Side-chain replacements in a nanobody directed at a thioesterase domain-containing protein

An arginine in a loop was the most distinctive residue of the site studied on the target, a thioesterase domain-containing protein from unclassified Acidobacteriota. Beside it lay a strand bearing a tryptophan and a helix with a largely nonpolar face. The binder was a nanobody (VHH). All structures and binding outcomes described here were computed, and none was measured.

Target sequence: MFGMKAGKLGPGRATLTLDTGPRHSHPQGVHGGVLAALADTALAMAIFTRLPARTWISTVEMKINYLAPHQRGRLRADARVLRQGKRWAVGEVEIRNSARELVAKSLLTYSIRPHEEKG

Starting nanobody: EVQLVESGGGTVQPGGSLRLSCEVSGTISRIIEMGWDRQAPGKQRELVATINFAGIAHYADSVKGRFAISRDKDKNTVYLEMNNLKPEDTAVYYCDVRYSPGGFSGPSESWGQGTQVTVSS

A model of the two together, with the target as the first chain:
């Protein structure tokens, strides 16, 4: 998705990277939607490290703050689950550039439900 | 809509091996999980193996240690390596994809047409 690559995975944690290029940017920098997609994808991966087979998840809520401009280069998203119950998960993602500057920070809530019937 | 094409089925002797492939095409926002079910004649459909978005695999107890599921990172393709096949593995194997279509629609699931695996002496 958008050229995202998975890095380290652990229980409730995930790292994703994205090498940004022209398709991710406008003249003032990387599109905010790309950063939001990176954060959403990273936390989803972190949640999946703790899920059994055939479990559905959906993003219910996402807040993202864009903290610094980013023109080009590698972005790294570090996701961690803050709380994961049977029906809900809450987590956060920090997105940094290659200079380790915090480009964006997000808090997300996902719903979780078992797959019992085809929807 | 989404289409799934299974391939790699066939007839083998007990102890043999087969590799199933499933290629998913169509408009998908995000893949949640891919996997394989099977249905033998006169029996209910059962889960064989899944691999989720994070790359975590789950297996039915009856195939653990013999089957391996994997996914091509750059393609929407899932594979099932089946080793040390037994007569009880004879079934139609169905590929599935579970995905998020986006927007207000709930998660969706699509199944392939199935590929026959026959293990006979």
């Amino acid at each position: 998705m958008f050229g995202m690559k998975a890095g380290k995975l652990g229980p409730g944690r995930a790292t994703l990277t994205l090498d940004t290029g022209p398709r991710h940017s406008h003249p003032q920098g990387v599109h905010g939607g790309v950063l939001a997609a990176l954060a959403d994808t990273a936390l989803a991966m972190a949640i999946f490290t703790r899920l059994p087979a055939r479990t559905w998840i959906s993003t219910v809520e996402m807040k993202i703050n864009y903290l610094a401009p980013h023109q080009r280069g590698r972005l790294r998203a570090d996701a961690r689950v803050l709380r994961q119950g049977k029906r809900w998960a809450v987590g956060e993602v920090e997105i940094r550039n290659s200079a380790r500057e915090l480009v964006a920070k997000s808090l997300l809530t996902y719903s979780i439900r078992p797959h019992e019937e085809k929807g | 809509e989404v289409q799934l094409v299974e391939s790699g089925g066939g007839t083998v002797q007990p102890g043999g091996s087969l590799r199933l492939s499933c290629e998913v095409s169509g408009t998908i926002s995000r893949i949640i999980e891919m996997g394989w079910d099977r249905q033998a004649p006169g029996k209910q459909r059962e889960l064989v193996a899944t691999i989720n978005f994070a790359g975590i695999a789950h297996y039915a107890d009856s195939v653990k240690g013999r089957f391996a599921i994997s996914r091509d990172k750059d393609k929407n393709t899932v594979y099932l390596e089946m080793n040390n096949l037994k007569p009880e593995d004879t079934a139609v194997y169905y590929c599935d994809v579970r995905y998020s279509p986006g927007g207000f629609s709930g998660p969706s699931e699509s199944w392939g047409q199935g590929t026959q695996v026959t293990v006979s002496s």

Residues were numbered sequentially along each chain, without an antibody numbering scheme. In the starting model, target Arg54 formed salt bridges with binder Asp37 and Asp96, while CDR1 and CDR2 met the helix around target Phe48 and CDR3 lay against target Trp56. Each step applied one or more replacements to the best design so far, termed the parent.

1. For binding to the target, A54E/S108A was predicted to be very harmful. In the parent, CDR2 Ala54 rested against target Met45 and Phe48, while CDR3 Ser108 only grazed target Trp56. The variant could not be placed reliably and was discarded. A carboxylate would plausibly suit that nonpolar patch poorly, although the replacements were not tested separately.

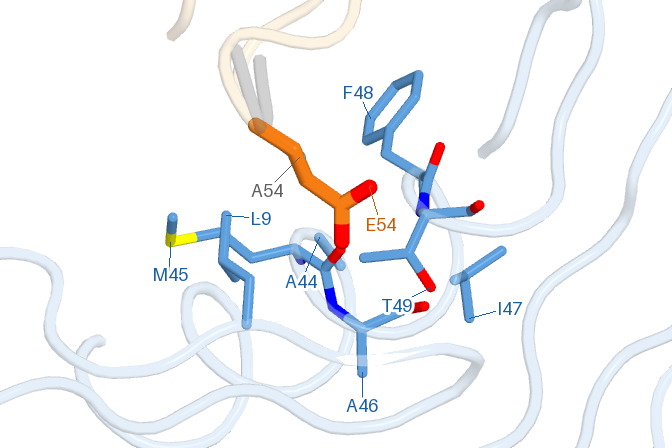
A54E laid onto the parent's pose near target Met45, Phe48 and Thr49, with the old side chain in gray, the new one in orange and target residues in blue. Only one of the repeated predictions is pictured each time, with dashes for its possible hydrogen bonds; the description keeps to bonds found in a majority of the models.

2. The R98M variant was modelled as a much weaker binder than the parent. Arg98 of CDR3 had lain against target Arg54 and Trp56 and hydrogen-bonded to the backbone of target Arg54 and Thr55. Methionine removed a positive charge close to the target arginine, yet no dependable complex emerged. The lost hydrogen bonds probably mattered more than any relief of repulsion.

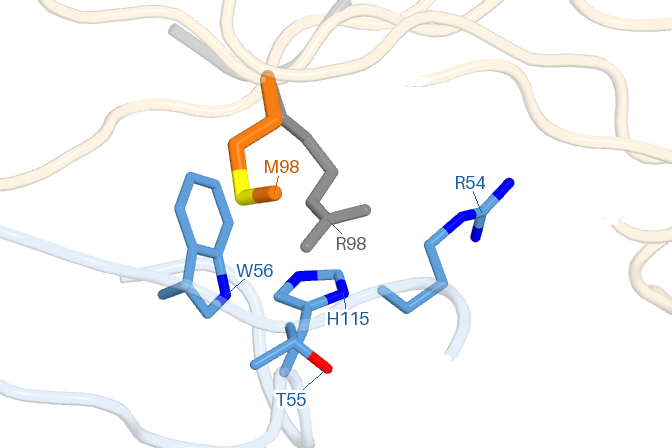
R98M superimposed on the parent's pose, with target Arg54, Thr55, Trp56 and His115.

3. The next step examined R98L, and the prediction was sharply reduced binding. Leucine offered a branched nonpolar surface in place of the CDR3 arginine, but its side chain could not donate hydrogen bonds to the target backbone either. Its binding orientation remained uncertain.

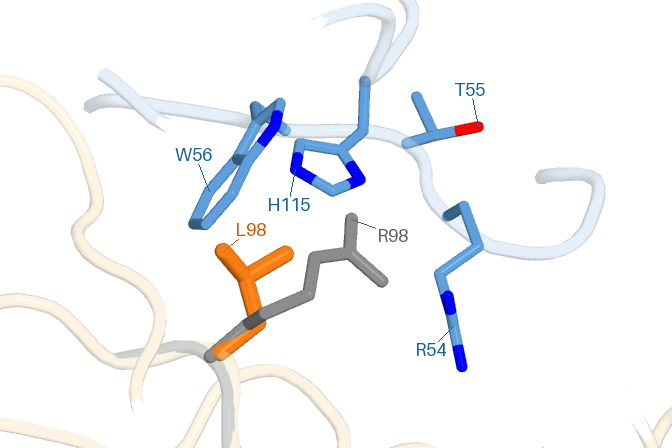
R98L laid onto the parent's pose beside target Arg54, Thr55 and Trp56.

4. Computed binding deteriorated after R30A. Arg30 of CDR1 had made only marginal contact with target Asp40, Thr41 and Ala44, and the variant gave no trustworthy pose. Such light contacts explained little, though attraction between the arginine and the acidic target Asp40 may have contributed.

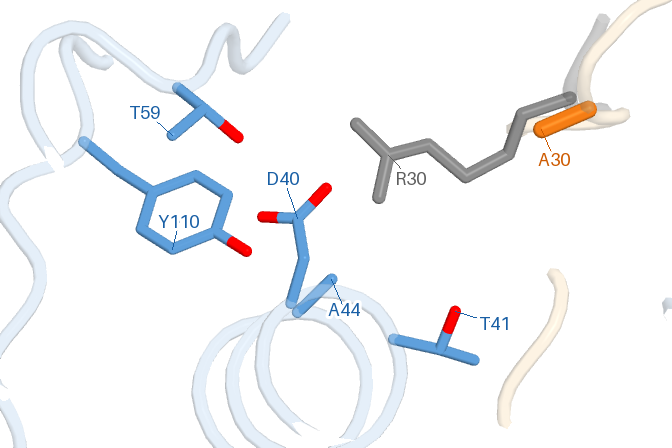
R30A overlaid on the parent's pose near target Asp40, Thr41 and Ala44.

5. Modelling suggested that, upon R98Y, the binder lost much of its affinity. A tyrosine in CDR3 could in principle stack against target Arg54 or Trp56, but no such arrangement was established with confidence. Its rigid ring and hydroxyl presumably could not reproduce the way arginine reached the target backbone.

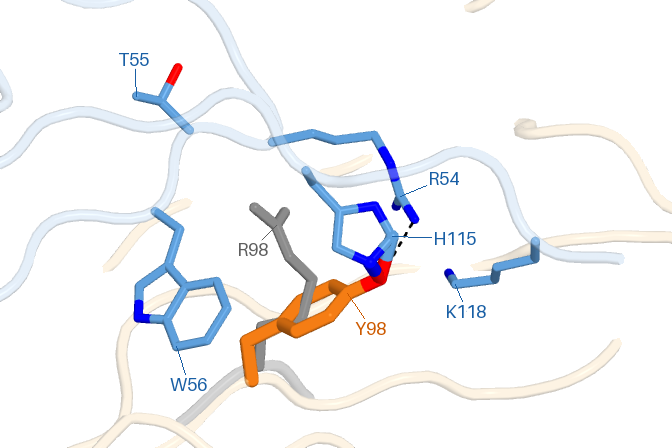
R98Y with target Arg54, Thr55, Trp56, His115 and Lys118.

6. With A54R/H58Y, the nanobody was expected to bind far more loosely. Both positions lay in CDR2, where Ala54 had faced the target helix and His58 had hydrogen-bonded to the backbone of target Leu51 while touching target Pro52 and Ala53. No reliable pose was obtained. Crowding by the arginine, loss of the histidine's hydrogen bond, or both could have been responsible.

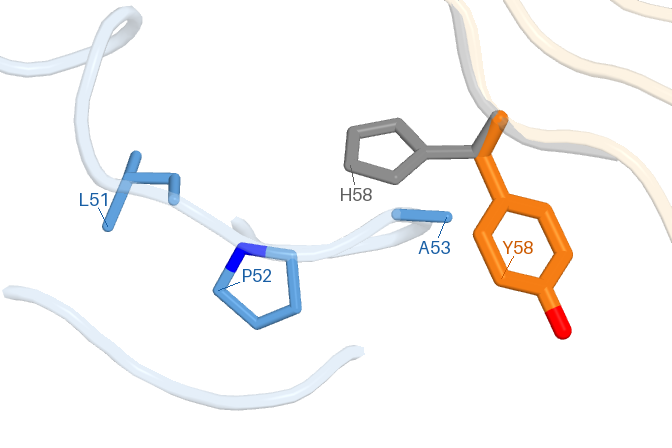
H58Y laid onto the parent's pose beside target Leu51, Pro52 and Ala53.

7. N52H/Y99K was predicted to be harmful to binding. Asn52 of CDR2 had both contacted target Phe48 and hydrogen-bonded to its backbone, whereas CDR3 Tyr99 had no persistent target contact. The variant's placement was uncertain. Disturbance of the asparagine's bond was the more direct explanation, but an effect of the lysine on CDR3 shape could not be excluded.

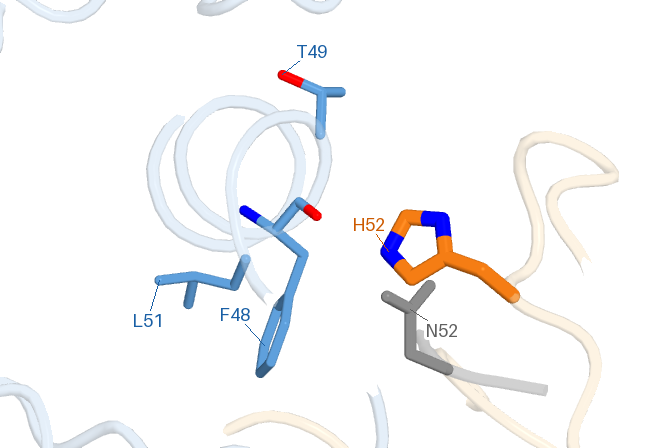
N52H with target Phe48, Thr49 and Leu51.

8. The N52K/F53S variant was computed to be a far weaker binder than the parent. Along with Asn52, it gave up CDR2 Phe53, which had covered target Thr41, Met45 and Phe48, and it yielded no convincing complex. Serine would leave much of that helical face uncovered, and lysine would be unlikely to match asparagine's geometry, but their individual effects were unknown.

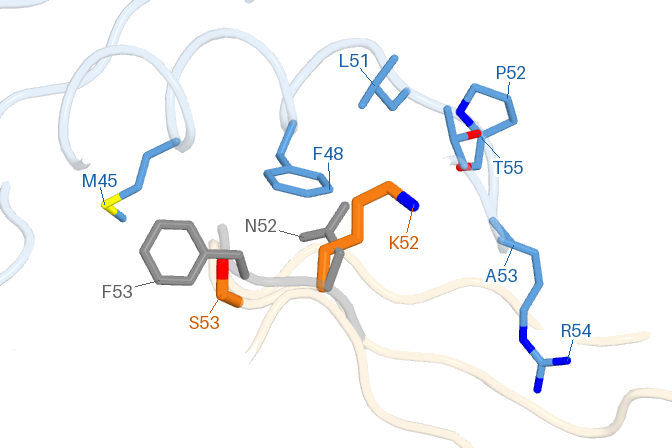
N52K/F53S superimposed on the parent's pose near target Met45, Phe48 and Leu51.

9. For S29V/R98F, the prediction was greatly reduced binding. Ser29 of CDR1 had merely brushed target Met1, while phenylalanine at binder position 98 lacked the groups that had bonded to the target loop. No secure pose was found. The earlier single replacements of Arg98 suggested that its loss was enough to account for the result, leaving the effect of valine unresolved.

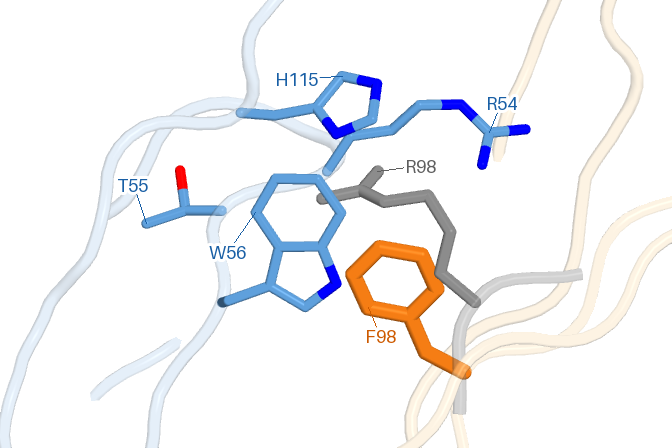
R98F with target Arg54, Thr55, Trp56 and His115.

10. Predicted binding deteriorated after N52F/S108V. The replacements removed the CDR2 amide that had bonded to the backbone of target Phe48 and altered a CDR3 residue at the fringe of target Trp56. The new contacts could not be assigned reliably. The decline was consistent with a need for binder Asn52, although that residue was never replaced alone.

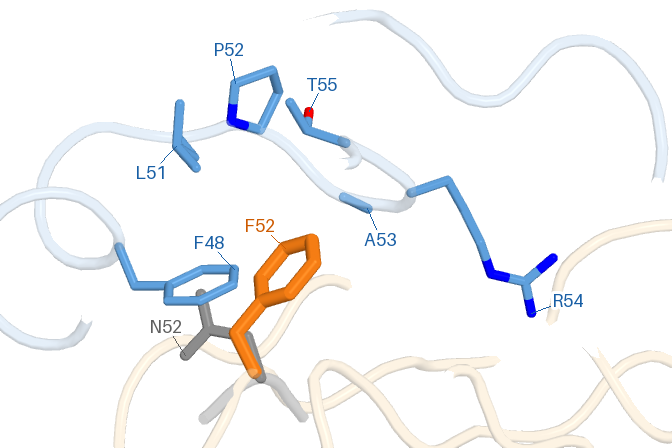
N52F laid onto the parent's pose near target Phe48, Leu51 and Pro52.

11. Modelling suggested that, upon R30G, the binder lost affinity. Glycine removed the CDR1 side chain that had approached target Asp40, and the bound orientation became uncertain. Because alanine had also fared worse, the missing arginine was a likelier cause than added flexibility alone. The starting design was still the parent.

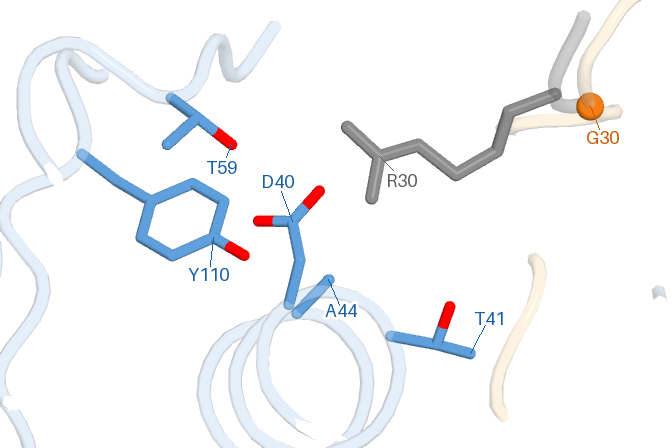
R30G overlaid on the parent's pose near target Asp40, Thr41 and Ala44.

12. With F53M, the nanobody was expected to bind more tightly. Met53 of CDR2 kept the contacts that phenylalanine had made with target Met45 and Phe48, but lay against target Ala44 instead of Thr41. A flexible nonpolar chain may have followed the helix surface better than a rigid ring. This variant became the parent.

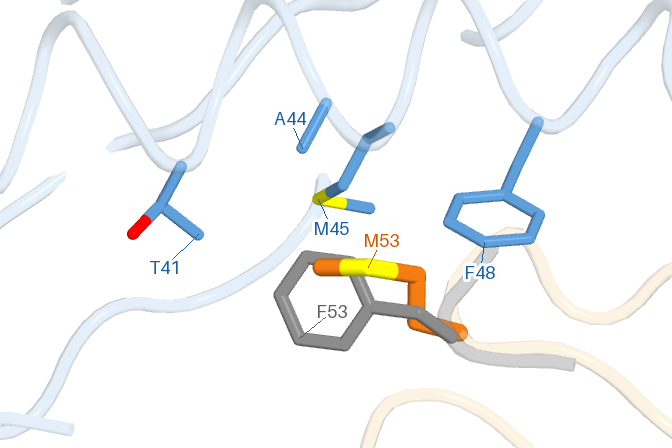
F53M with target Thr41, Ala44, Met45 and Phe48.

13. For binding to the target, I32L/G35S was predicted to be essentially inconsequential. In CDR1, Leu32 met target Phe48 as isoleucine had, while Ser35 did not maintain glycine's faint contact with target Arg54. Elsewhere, binder Thr50 lost its contact with that arginine, and binder His58 lost its hydrogen bond to target Leu51. These losses were apparently tolerated or offset, but neither replacement was carried forward.

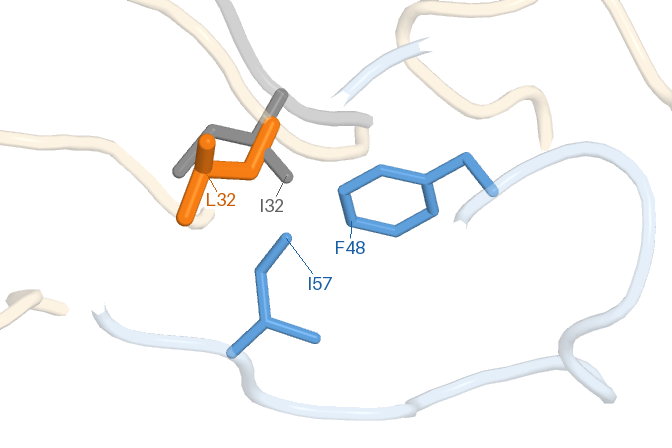
I32L with target Phe48 and Ile57.

14. The I56V/G103L variant was modelled as a stronger binder than the parent. Val56 of CDR2, like isoleucine, only skimmed target Phe48 and Thr49. Leu103 of CDR3 reached target Phe2 and Ala37, where glycine had made no lasting contact, and binder Ala54 gained a contact with target Thr49. The added nonpolar coverage offered a plausible explanation, though neither replacement was isolated. Both were retained.

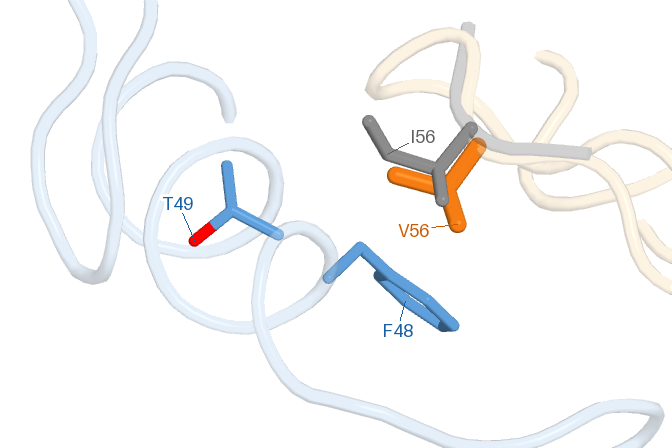
I56V with target Phe48 and Thr49.

15. When R98P was examined, the prediction was severely reduced binding. In this parent, CDR3 Arg98 lay against target Arg54 and Trp56 and bonded to the backbone of target Thr55. Proline could supply neither that reach nor that bond and may also have distorted the binder's backbone. The variant had no dependable pose and was set aside.

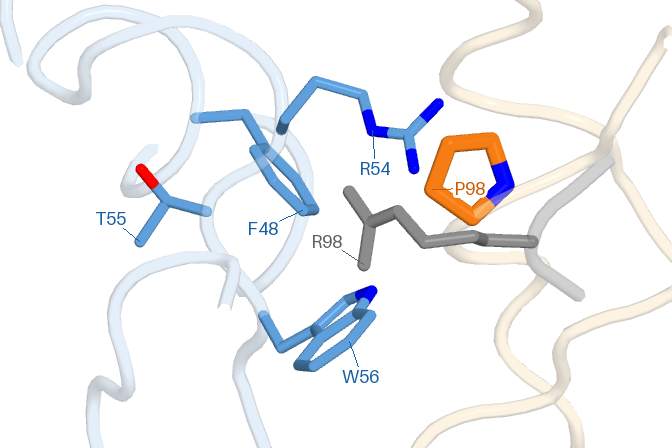
R98P laid onto the parent's pose near target Phe48, Arg54, Thr55 and Trp56.

16. Computed binding improved after S29F/I32Y. In CDR1, Phe29 settled against target Phe2 and Ala37, whereas serine had scarcely reached target Met1. Tyr32 preserved the contact with target Phe48 and extended to target Ile57. The larger aromatic side chains probably buried more nonpolar surface, although the gain could not be divided between them. Both were kept.

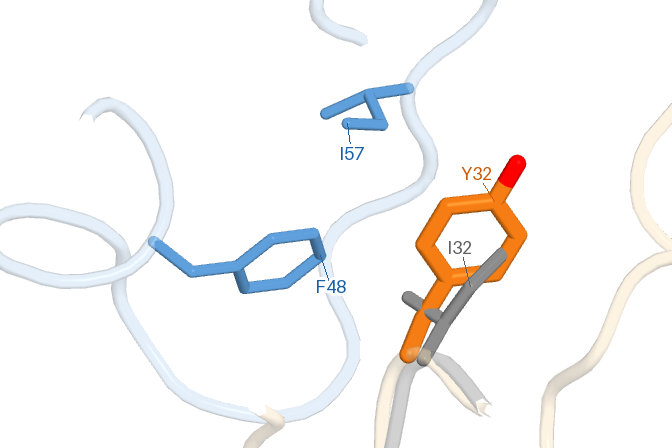
I32Y with target Phe48 and Ile57.

The best design overall came from step 16 and carried S29F/I32Y/F53M/I56V/G103L. It was predicted to bind far better than the starting nanobody, and its interface was modelled with confidence.

Final nanobody: EVQLVESGGGTVQPGGSLRLSCEVSGTIFRIYEMGWDRQAPGKQRELVATINMAGVAHYADSVKGRFAISRDKDKNTVYLEMNNLKPEDTAVYYCDVRYSPGLFSGPSESWGQGTQVTVSS

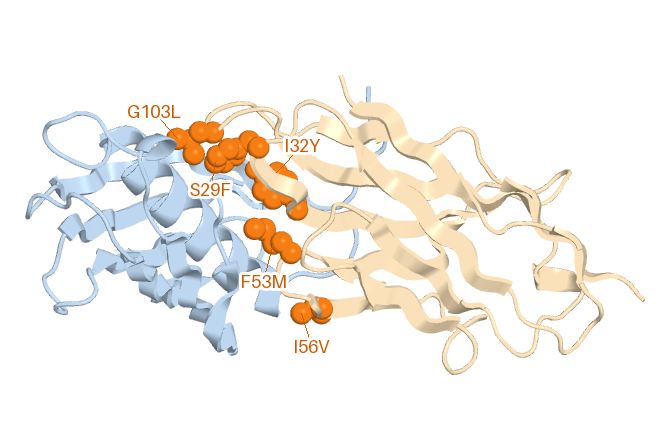
The final complex, with the target in pale blue, the binder in pale orange and the side chains that differ from the start as orange spheres.

Taken together, the predictions favored a binder that preserved its polar contacts with the target loop. Binder Arg98 was the clearest requirement, since methionine, leucine, tyrosine and proline each caused a large predicted loss on their own. In the final model it lay against target Arg54 and Trp56 and hydrogen-bonded to target His115 and the Arg54 backbone, despite the like charges. Binder Asp37 and Asp96 still formed salt bridges with target Arg54, and binder Glu33 still bonded to its backbone, but these positions were never varied.

Along the target helix, the predictions favored binder Arg30, which finally formed a salt bridge with target Asp40 and a hydrogen bond to target Thr41, and a flexible methionine at binder position 53. Paired replacements gave less direct support for keeping the amide of binder Asn52 and the small Ala54 beside target Phe48. They also favored an aromatic residue at binder position 32 and bulky nonpolar residues at binder positions 29 and 103, near target Phe2 and Ala37. The changes disfavored were removal of binder Arg98 or Arg30 and, more tentatively, a larger side chain at binder position 52, a small polar one at 53 or a charged one at 54.